Side-chain swaps in a minibinder against a Burkholderiales DUF2380 domain-containing protein

An aspartate set between a valine and an isoleucine places a negative charge on a β-strand in the target site, where aromatic, aliphatic and charged side chains lie close together. The target is a DUF2380 domain-containing protein from Burkholderiales, and the sequence used may be a single domain of it.

Target sequence: MTIDRIETPALLTRRRCLLAAAGACVVSSRAVQAQAEVPTLAFLGFELIDDQPDPARLPALQARLAMIDRQMAQGLDERGLYRVLALAPAQAAIEHARAENQYLHRCNGCLAGVGDALGTQRVGVGWVQRVSNLILNINLGVWQVREDRLVLTKSVDIRGDNDESWRRGVAYMLRDMVERRARQPRYGI

Starting minibinder: MSEFQRELLRRYDKNGGYFVFDYDIRDPRAYEYKQAIFEALRSYLENGSFPSIDFDFSGYRFPD

In silico complex, binder last:
């Protein structure tokens, strides 16, 4: 007497597809980079080298320098490139340096007093070279003031002496700095 | 046109008519490279040609 039993496995292995670890990996990578040290910076603003000086244009050029001073300081901080320090505690040191030097981006050791006043090792100075109404370049130098040595020098070539061209040039510089810091974590430090 | 000049123009065109220049902070010639690069771009954009004096770029490295 043979009894055949057909057993059907009553248990379905429920494999719920699980998903979705990609977001966790991305978050981990960003969290690590976001926790990287953000260096302090004293950014002193942009100086002007005008190869074709015109007194009638100077007020507009000075207003445009002030515009990109704000854009750069805000952009460096907001993008996490540097923690940009308020300059008020160094005002006397900055005024002293400017009284003795035509250009802070070309002075010999004059930035150390600014760094000391703010308790930072890094001082940044920008400059715009106006070759003509069509051809300009926007520049940023960052010094490690203890060594009086450039740790970053970056320039962008722009065409047109107007607000839009200057804003786009600074925006492009900032975007490139973000891309470079992503590949080189010590870039500009 | 040299390999250097082609790479310079490639970067300029890729950037939509902007050239963003970085240089090695350890290089004592860093300022000279910046000046020579922007003069080369200026000459090309204004005159359709690079300067007749050939600056020695052999020590310059384009950033990645």
């Amino acid at each position: 007497m043979t009894i055949d039993r057909i057993e059907t496995p009553a248990l379905l292995t429920r494999r719920r597809c699980l998903l979705a670890a990609a977001g966790a990996c991305v978050v981990s990578s960003r969290a690590v980079q976001a926790q990287a040290e953000v260096p302090t910076l004293a950014f002193l603003g942009f100086e002007l080298i005008d190869d074709q000086p015109d007194p009638a244009r100077l007020p507009a050029l000075q207003a445009r320098l002030a515009m990109i001073d704000r854009q750069m300081a805000q952009g460096l901080d907001e993008r996490g490139l540097y923690r940009v320090l308020a300059l008020a505690p160094a005002q006397a040191a900055i005024e002293h340096a400017r009284a003795e030097n035509q250009y802070l981006h070309r002075c010999n050791g004059c930035l150390a007093g600014v760094g000391d006043a703010l308790g930072t090792q890094r001082v940044g100075v920008g400059w715009v070279q106006r070759v003509s109404n069509l051809i300009l370049n926007i520049n940023l130098g960052v010094w490690q003031v203890r060594e009086d040595r450039l740790v970053l020098t970056k320039s962008v070539d722009i065409r047109g002496d107007n607000d839009e061209s200057w804003r786009r040039g600074v925006a492009y510089m900032l975007r490139d700095m973000v891309e470079r810091r992503a590949r080189q974590p010590r870039y500009g430090i | 046109m040299s390999e250097f000049q082609r790479e310079l123009l490639r970067r300029y065109d890729k950037n939509g008519g902007y050239f963003v220049f970085d240089y090695d902070i350890r290089d004592p010639r860093a300022y000279e490279y910046k000046q020579a690069i922007f003069e080369a771009l200026r000459s090309y954009l204004e005159n359709g040609s690079f300067p007749s004096i050939d600056f020695d770029f052999s020590g310059y490295r384009f950033p990645d």

That aspartate is D157. The binder has 64 residues, and every residue numbered above 100 belongs to the target. Each variant is made from the template, meaning the best design up to that point. All structures and changes in binding described here come from computation, and none has been measured.

F38S, in the binder's second helix, has a positive predicted effect. The starting design cannot be placed on the target with confidence, whereas the variant settles with S38 hydrogen-bonded to target N137 and D157. A small hydroxyl group probably suits this amide and carboxylate better than a bulky phenyl ring, which cannot form such bonds. The variant becomes the template.

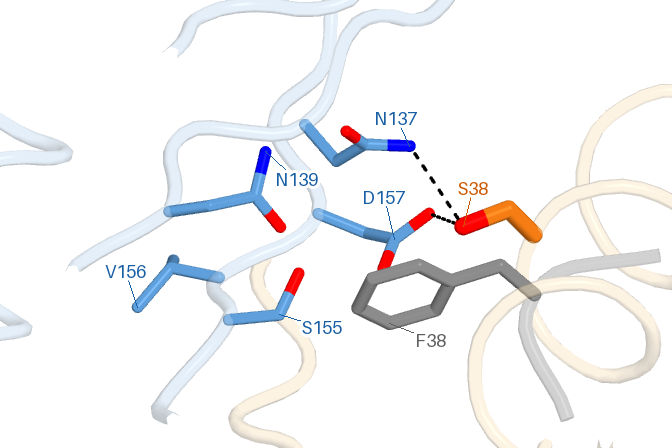
F38S beside target N137, S155 and D157, with the old side chain in gray, the new one in orange and target residues in blue. These views use one predicted model apiece and draw its polar contacts as dashes; the text follows the consensus of the predictions, so the two can differ.

For L41V, a turn further along the same helix, the predicted effect is negative. Binder L41 rests against target I135 and D157, and with valine there the complex has no reliable arrangement. Valine is a carbon shorter and may not reach across the gap from helix to target. L41 stays.

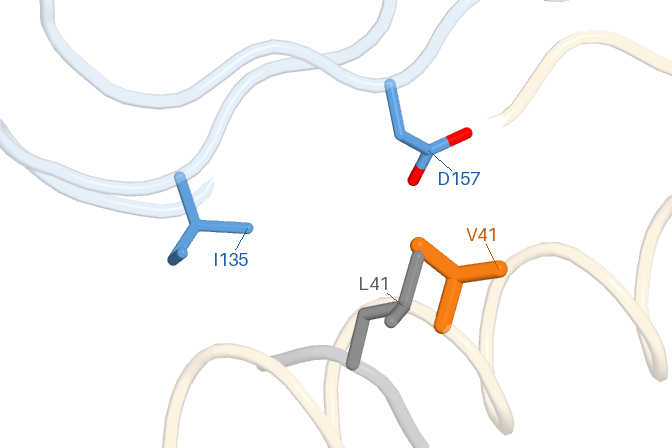
L41V with target I135 and D157.

K34E, also in the second helix, gives a strongly negative predicted effect. The template's lysine donates hydrogen bonds to target Q129 and N137 and lies against S155, while the glutamate variant cannot be positioned with confidence. Glutamate is shorter, oppositely charged and unable to donate those bonds, any of which could account for the loss. The swap is dropped.

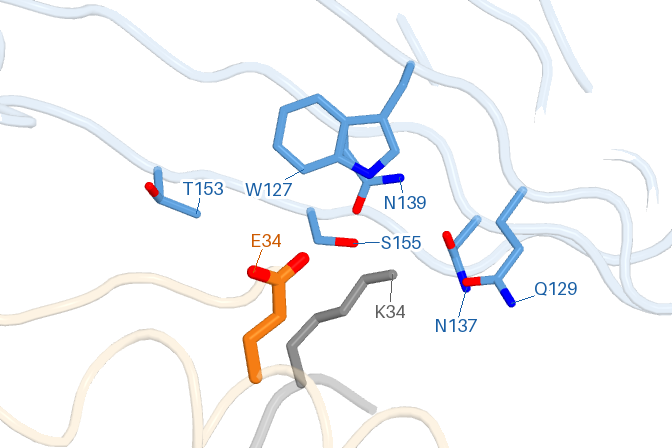
K34E among target W127, Q129, N137 and S155.

The predicted effect of L45R/E46K, at the end of the second helix, is about neutral. In the template, L45 contacts target L134 and I135, and E46 hydrogen-bonds to target S132. Neither new side chain keeps a lasting contact. Elsewhere, binder K34 loses its bond to target Q129, S38 its bond to N137 and L41 its contact with D157, while the backbone of binder D64 gains a hydrogen bond to target R183. The contacts do not explain why these losses cost so little. The template is unchanged.

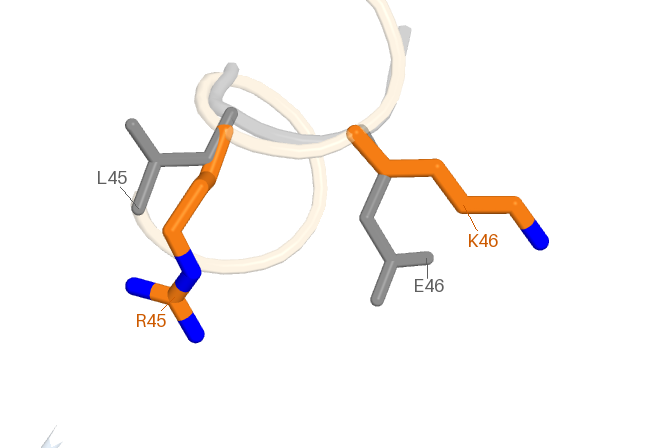
L45R/E46K with the old binder laid onto the new pose and no target residue near enough to draw.

F19K/Y23Q, which alters the binder's strand and the loop after it, is negative in its predicted effect. The main chains of F19 and Y23 pair with those of target D157 and T153, respectively, and Y23 also leans on T153. The variant has no dependable binding mode. Lysine and glutamine can make the same backbone bonds, so the missing rings may have helped hold this segment in place, but the two swaps cannot be judged separately. Neither is kept.

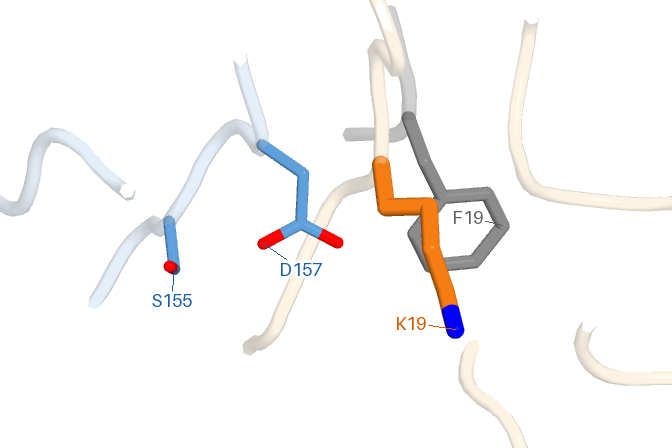
F19K with target S155 and D157.

V20R, in the binder's strand, has a negative predicted effect. V20 nestles among target K154 and V156, on a strand, and Y172 and D176, on a helix. With arginine, the placement of the binder becomes uncertain. Although D176 offers an opposite charge, the space between strand and helix probably suits a compact nonpolar group better than a long charged one. The template retains V20.

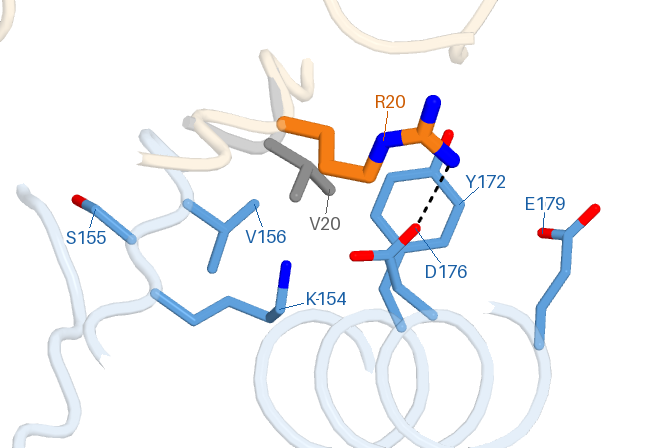
V20R amid target K154, V156, Y172 and D176.

With Y18P, at the start of the strand, the predicted effect is negative. The tyrosine lies against target I158, R168, G169 and Y172, and the proline variant yields no well-defined complex. Proline has little reach, lacks a backbone NH and restricts the main chain, so it may distort the strand as well as give up those contacts. It is not carried forward.

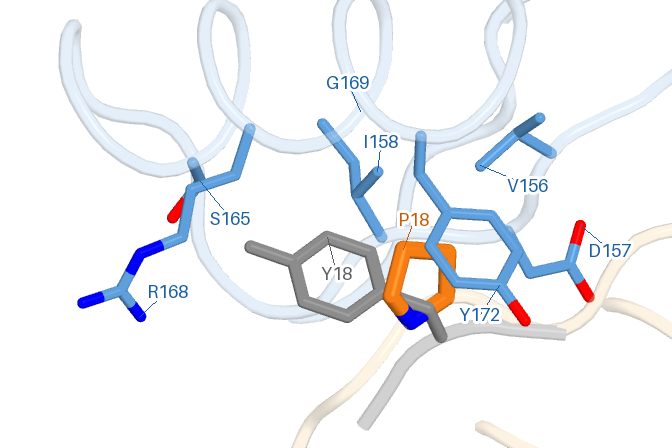
Y18P near target I158, R168, G169 and Y172.

Y23F, in the loop after the strand, produces a large positive predicted effect. Tyrosine engages only target T153. Phenylalanine preserves that contact and the backbone pairing, adds a hydrogen bond from its main chain to T153, and also meets target W127, K154 and S155. Binder D22 gains contact with target K154, I25 trades target V151 for W127, and E46 reaches target L134, although K34 leaves target S155. Removing the hydroxyl plausibly lets the ring settle beside the tryptophan without burying a polar group. This variant is the new template.

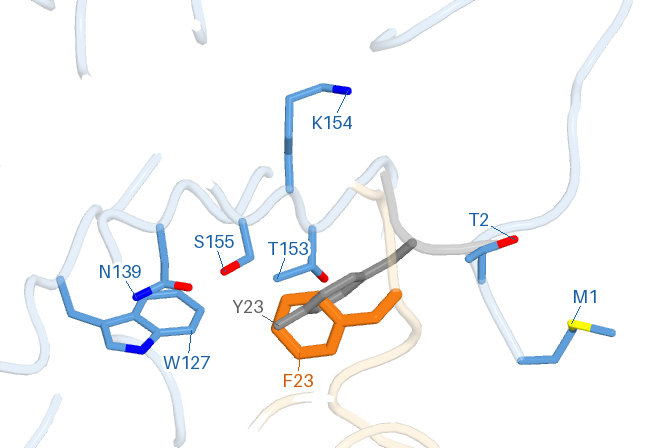
Y23F with target W127, T153, K154 and S155.

The predicted effect of I25Q, in the same loop, is strongly negative. Isoleucine sits against target W127 and L150. Glutamine instead hydrogen-bonds to the backbone of target L150 and V151 and lies along L150 to L152, out of contact with W127. Binder F23 also loses W127 and its added bond to T153, and D22 loses target K154. The new polar bonds appear to be a poor exchange for the nonpolar cluster around the tryptophan, and I25 is retained.

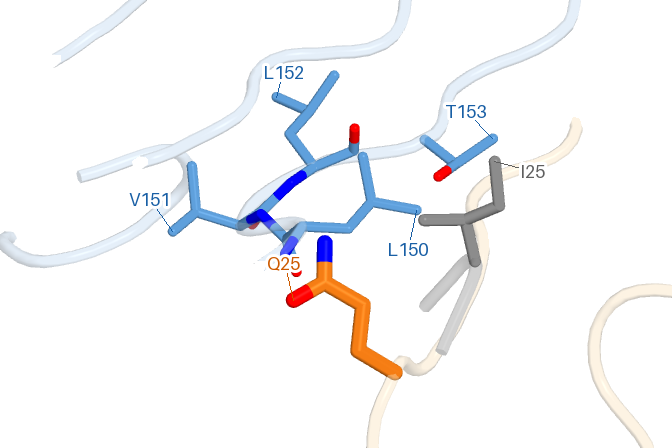
I25Q beside target L150, V151, L152 and T153, with the old binder laid onto the new pose.

For the neighboring loop swap D24M, the predicted effect is large and negative. D24 only grazes target L150, yet the methionine variant finds no convincing position on the target. Direct contacts do not account for this, though the aspartate may help shape the loop that presents F23 and I25. The swap is discarded.

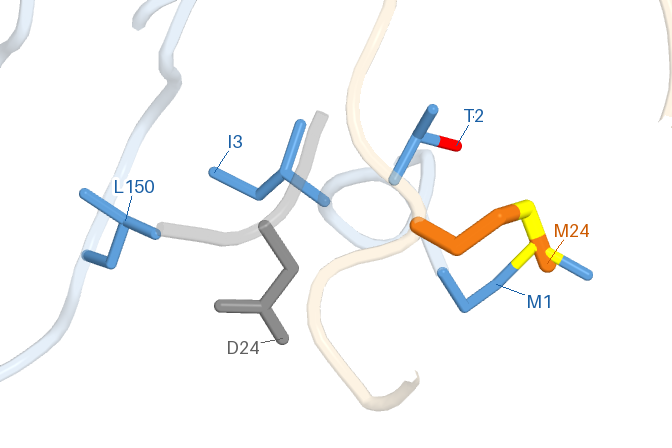
D24M near target M1, T2, I3 and L150, with the variant laid onto the earlier design's pose.

G16D, in the loop leading into the strand, carries a negative predicted effect. Glycine has no persistent target contact, and aspartate merely brushes target Y172, while binder L45 loses its contact with target I135. In this template the swap seems to give up glycine's flexibility for a charge that finds no partner. The template stays as it is.

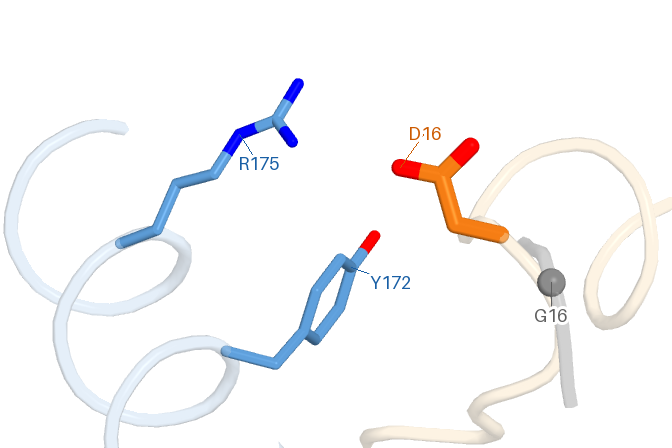
G16D with target Y172 and R175.

F23I/R42V, spanning the loop after the strand and the second helix, has a strongly negative predicted effect. Binder F23 contacts target W127 and T153 to S155, and R42 lies across target V131, S132 and I135. The variant cannot be modelled in a reliable position. Both replacements are smaller and β-branched and may leave these surfaces uncovered, but their separate contributions are unknown. F23 and R42 remain.

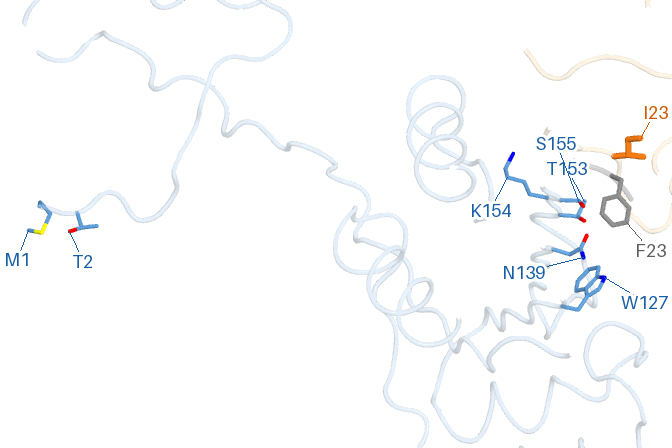
F23I among target W127, T153, K154 and S155.

For Y12F/L45V, with one swap in each of the first two helices, the predicted effect is positive. Y12 only skims target I135 and D157 to R159, whereas F12 makes firmer contact with I135 and R159. Position 45 keeps target R159 and shifts from I135 to L134. Binder G17 gains a backbone pairing with R159, while N15 loses its hydrogen bond and packing with target Y172. A closer nonpolar fit may allow the strand pairing to extend, although neither swap can be credited alone. Both enter the template.

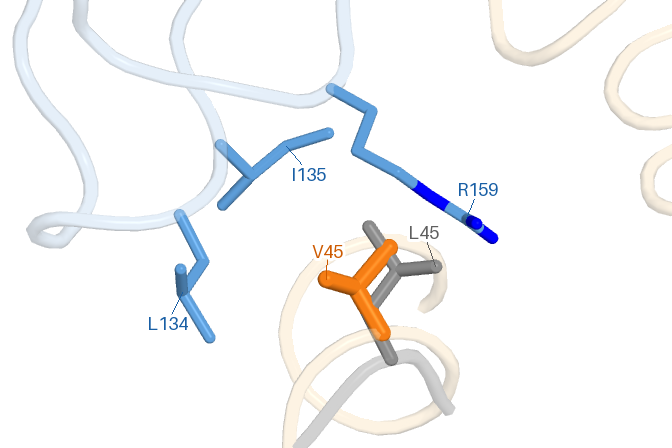
L45V with target L134, I135 and R159.

F19Y/E46N, in the strand and second helix, returns a negative predicted effect. Y19 keeps the backbone bond to target D157, but N46 gives up the glutamate's hydrogen bond to target S132 and is left only loosely touching S132 and L134. Binder F12 loses target I135, and D22 loses its packing with target K154 and its bond to Y187. New contacts of binder N15, Y18 and I25 with target Y172, S165 and V151, respectively, do not compensate. Asparagine may be too short, but E46 was replaced without net cost in L45R/E46K, so the added hydroxyl at 19 could also be responsible. Neither swap is adopted.

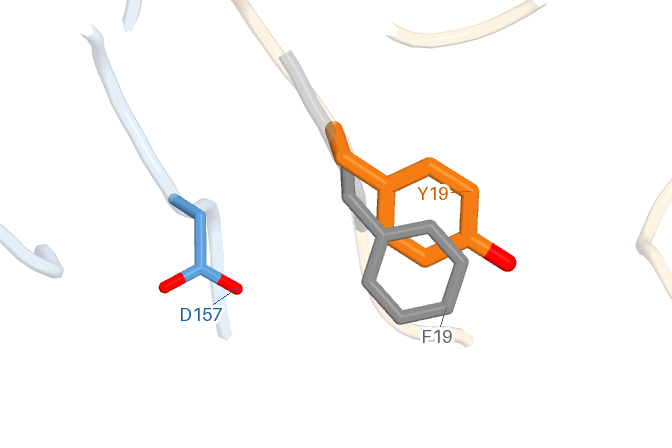
F19Y beside target D157.

The strand swap F21H has a positive predicted effect. Both residues pair with the backbone of target S155 and rest against that serine, so the contacts offer no explanation. A smaller, more polar ring may simply be better suited to lying beside a hydroxyl group. H21 joins the template.

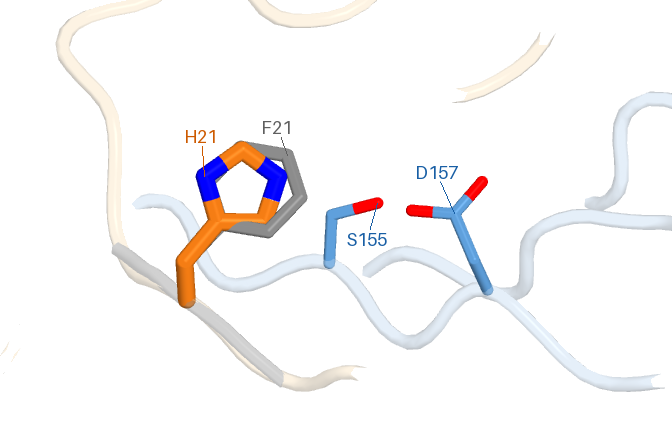
F21H with target S155 and D157.

With L41I, in the second helix, the predicted effect is essentially neutral. Leucine contacts target D157 in this template, and isoleucine contacts I135 as well. Taken with L41V, this suggests that side-chain size matters more here than the position of the branch. The template keeps leucine.

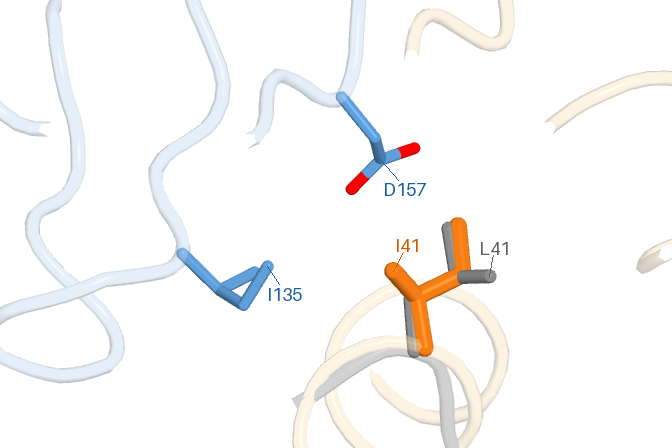
L41I with target I135 and D157.

G16D/Y18E, where the loop enters the strand, gives a positive predicted effect. G16 has no lasting contact, whereas D16 forms a salt bridge with target R168 and hydrogen-bonds to it through its main chain. Y18 lies against target V156, I158 and Y172. E18 keeps Y172, runs along R168 in a salt bridge of its own, and hydrogen-bonds to the backbone of target G169. Because G16D alone was unfavorable in an earlier template, E18 may help position the arginine for both acids, but Y18E is not tested alone and the template has changed in between. Both swaps are kept.

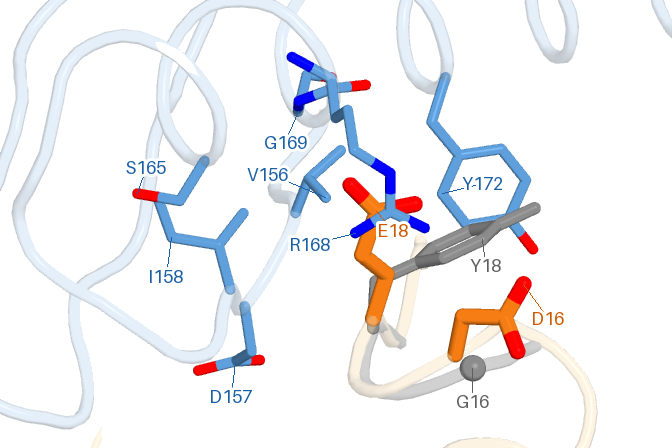
G16D/Y18E near target V156, I158, R168, G169 and Y172.

The best design overall is this variant, which carries Y12F/G16D/Y18E/F21H/Y23F/F38S/L45V. Relative to the start, the combined predicted effect is strongly positive, and the interface is modelled with confidence.

Final sequence: MSEFQRELLRRFDKNDGEFVHDFDIRDPRAYEYKQAISEALRSYVENGSFPSIDFDFSGYRFPD

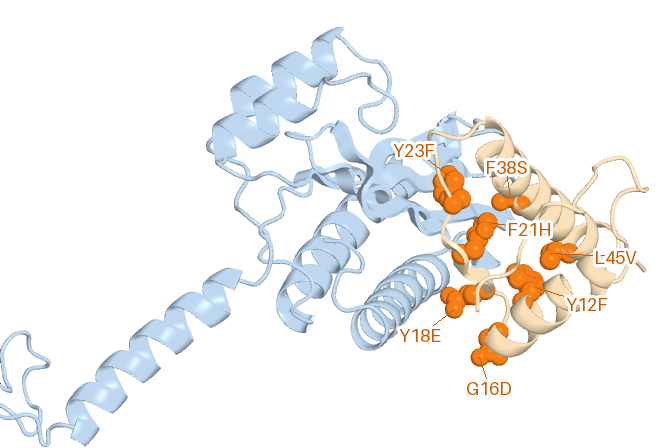
The whole final complex, with the target in pale blue, the binder in pale orange and side chains that differ from the start as orange spheres.

Against this target, the predictions favor a binder that lays a strand along target T153 to R159, pairing through the backbone at binder positions 17, 19, 21 and 23. Compact, nonpolar V20 fits between the target's strand and helix, and histidine is preferred to phenylalanine at 21. At one end, binder F23 and I25 cover target W127 with nonpolar side chains, and Y23F is the largest predicted gain of any step. Charged residues do well where they find partners: binder D16 and E18 together at target R168 and, in the final model though never varied, D22 at target K154 and R180 and R26 at target D148.

On the second helix, the predictions favor lysine at 34 and a small hydrogen-bonding residue at 38, both facing target N137, with leucine or isoleucine at 41. Binder F12, R42 and V45 complete the cover over target I135, although positions 45 and 46 tolerate some change. The predictions argue against proline at 18, arginine at 20, methionine at 24, glutamine at 25, glutamate at 34, phenylalanine at 38, valine at 41 and an unpartnered acid at 16. Both variants that remove the ring at 23 also fare worse, each alongside a second swap, so the choice they support there is an aromatic side chain without a hydroxyl.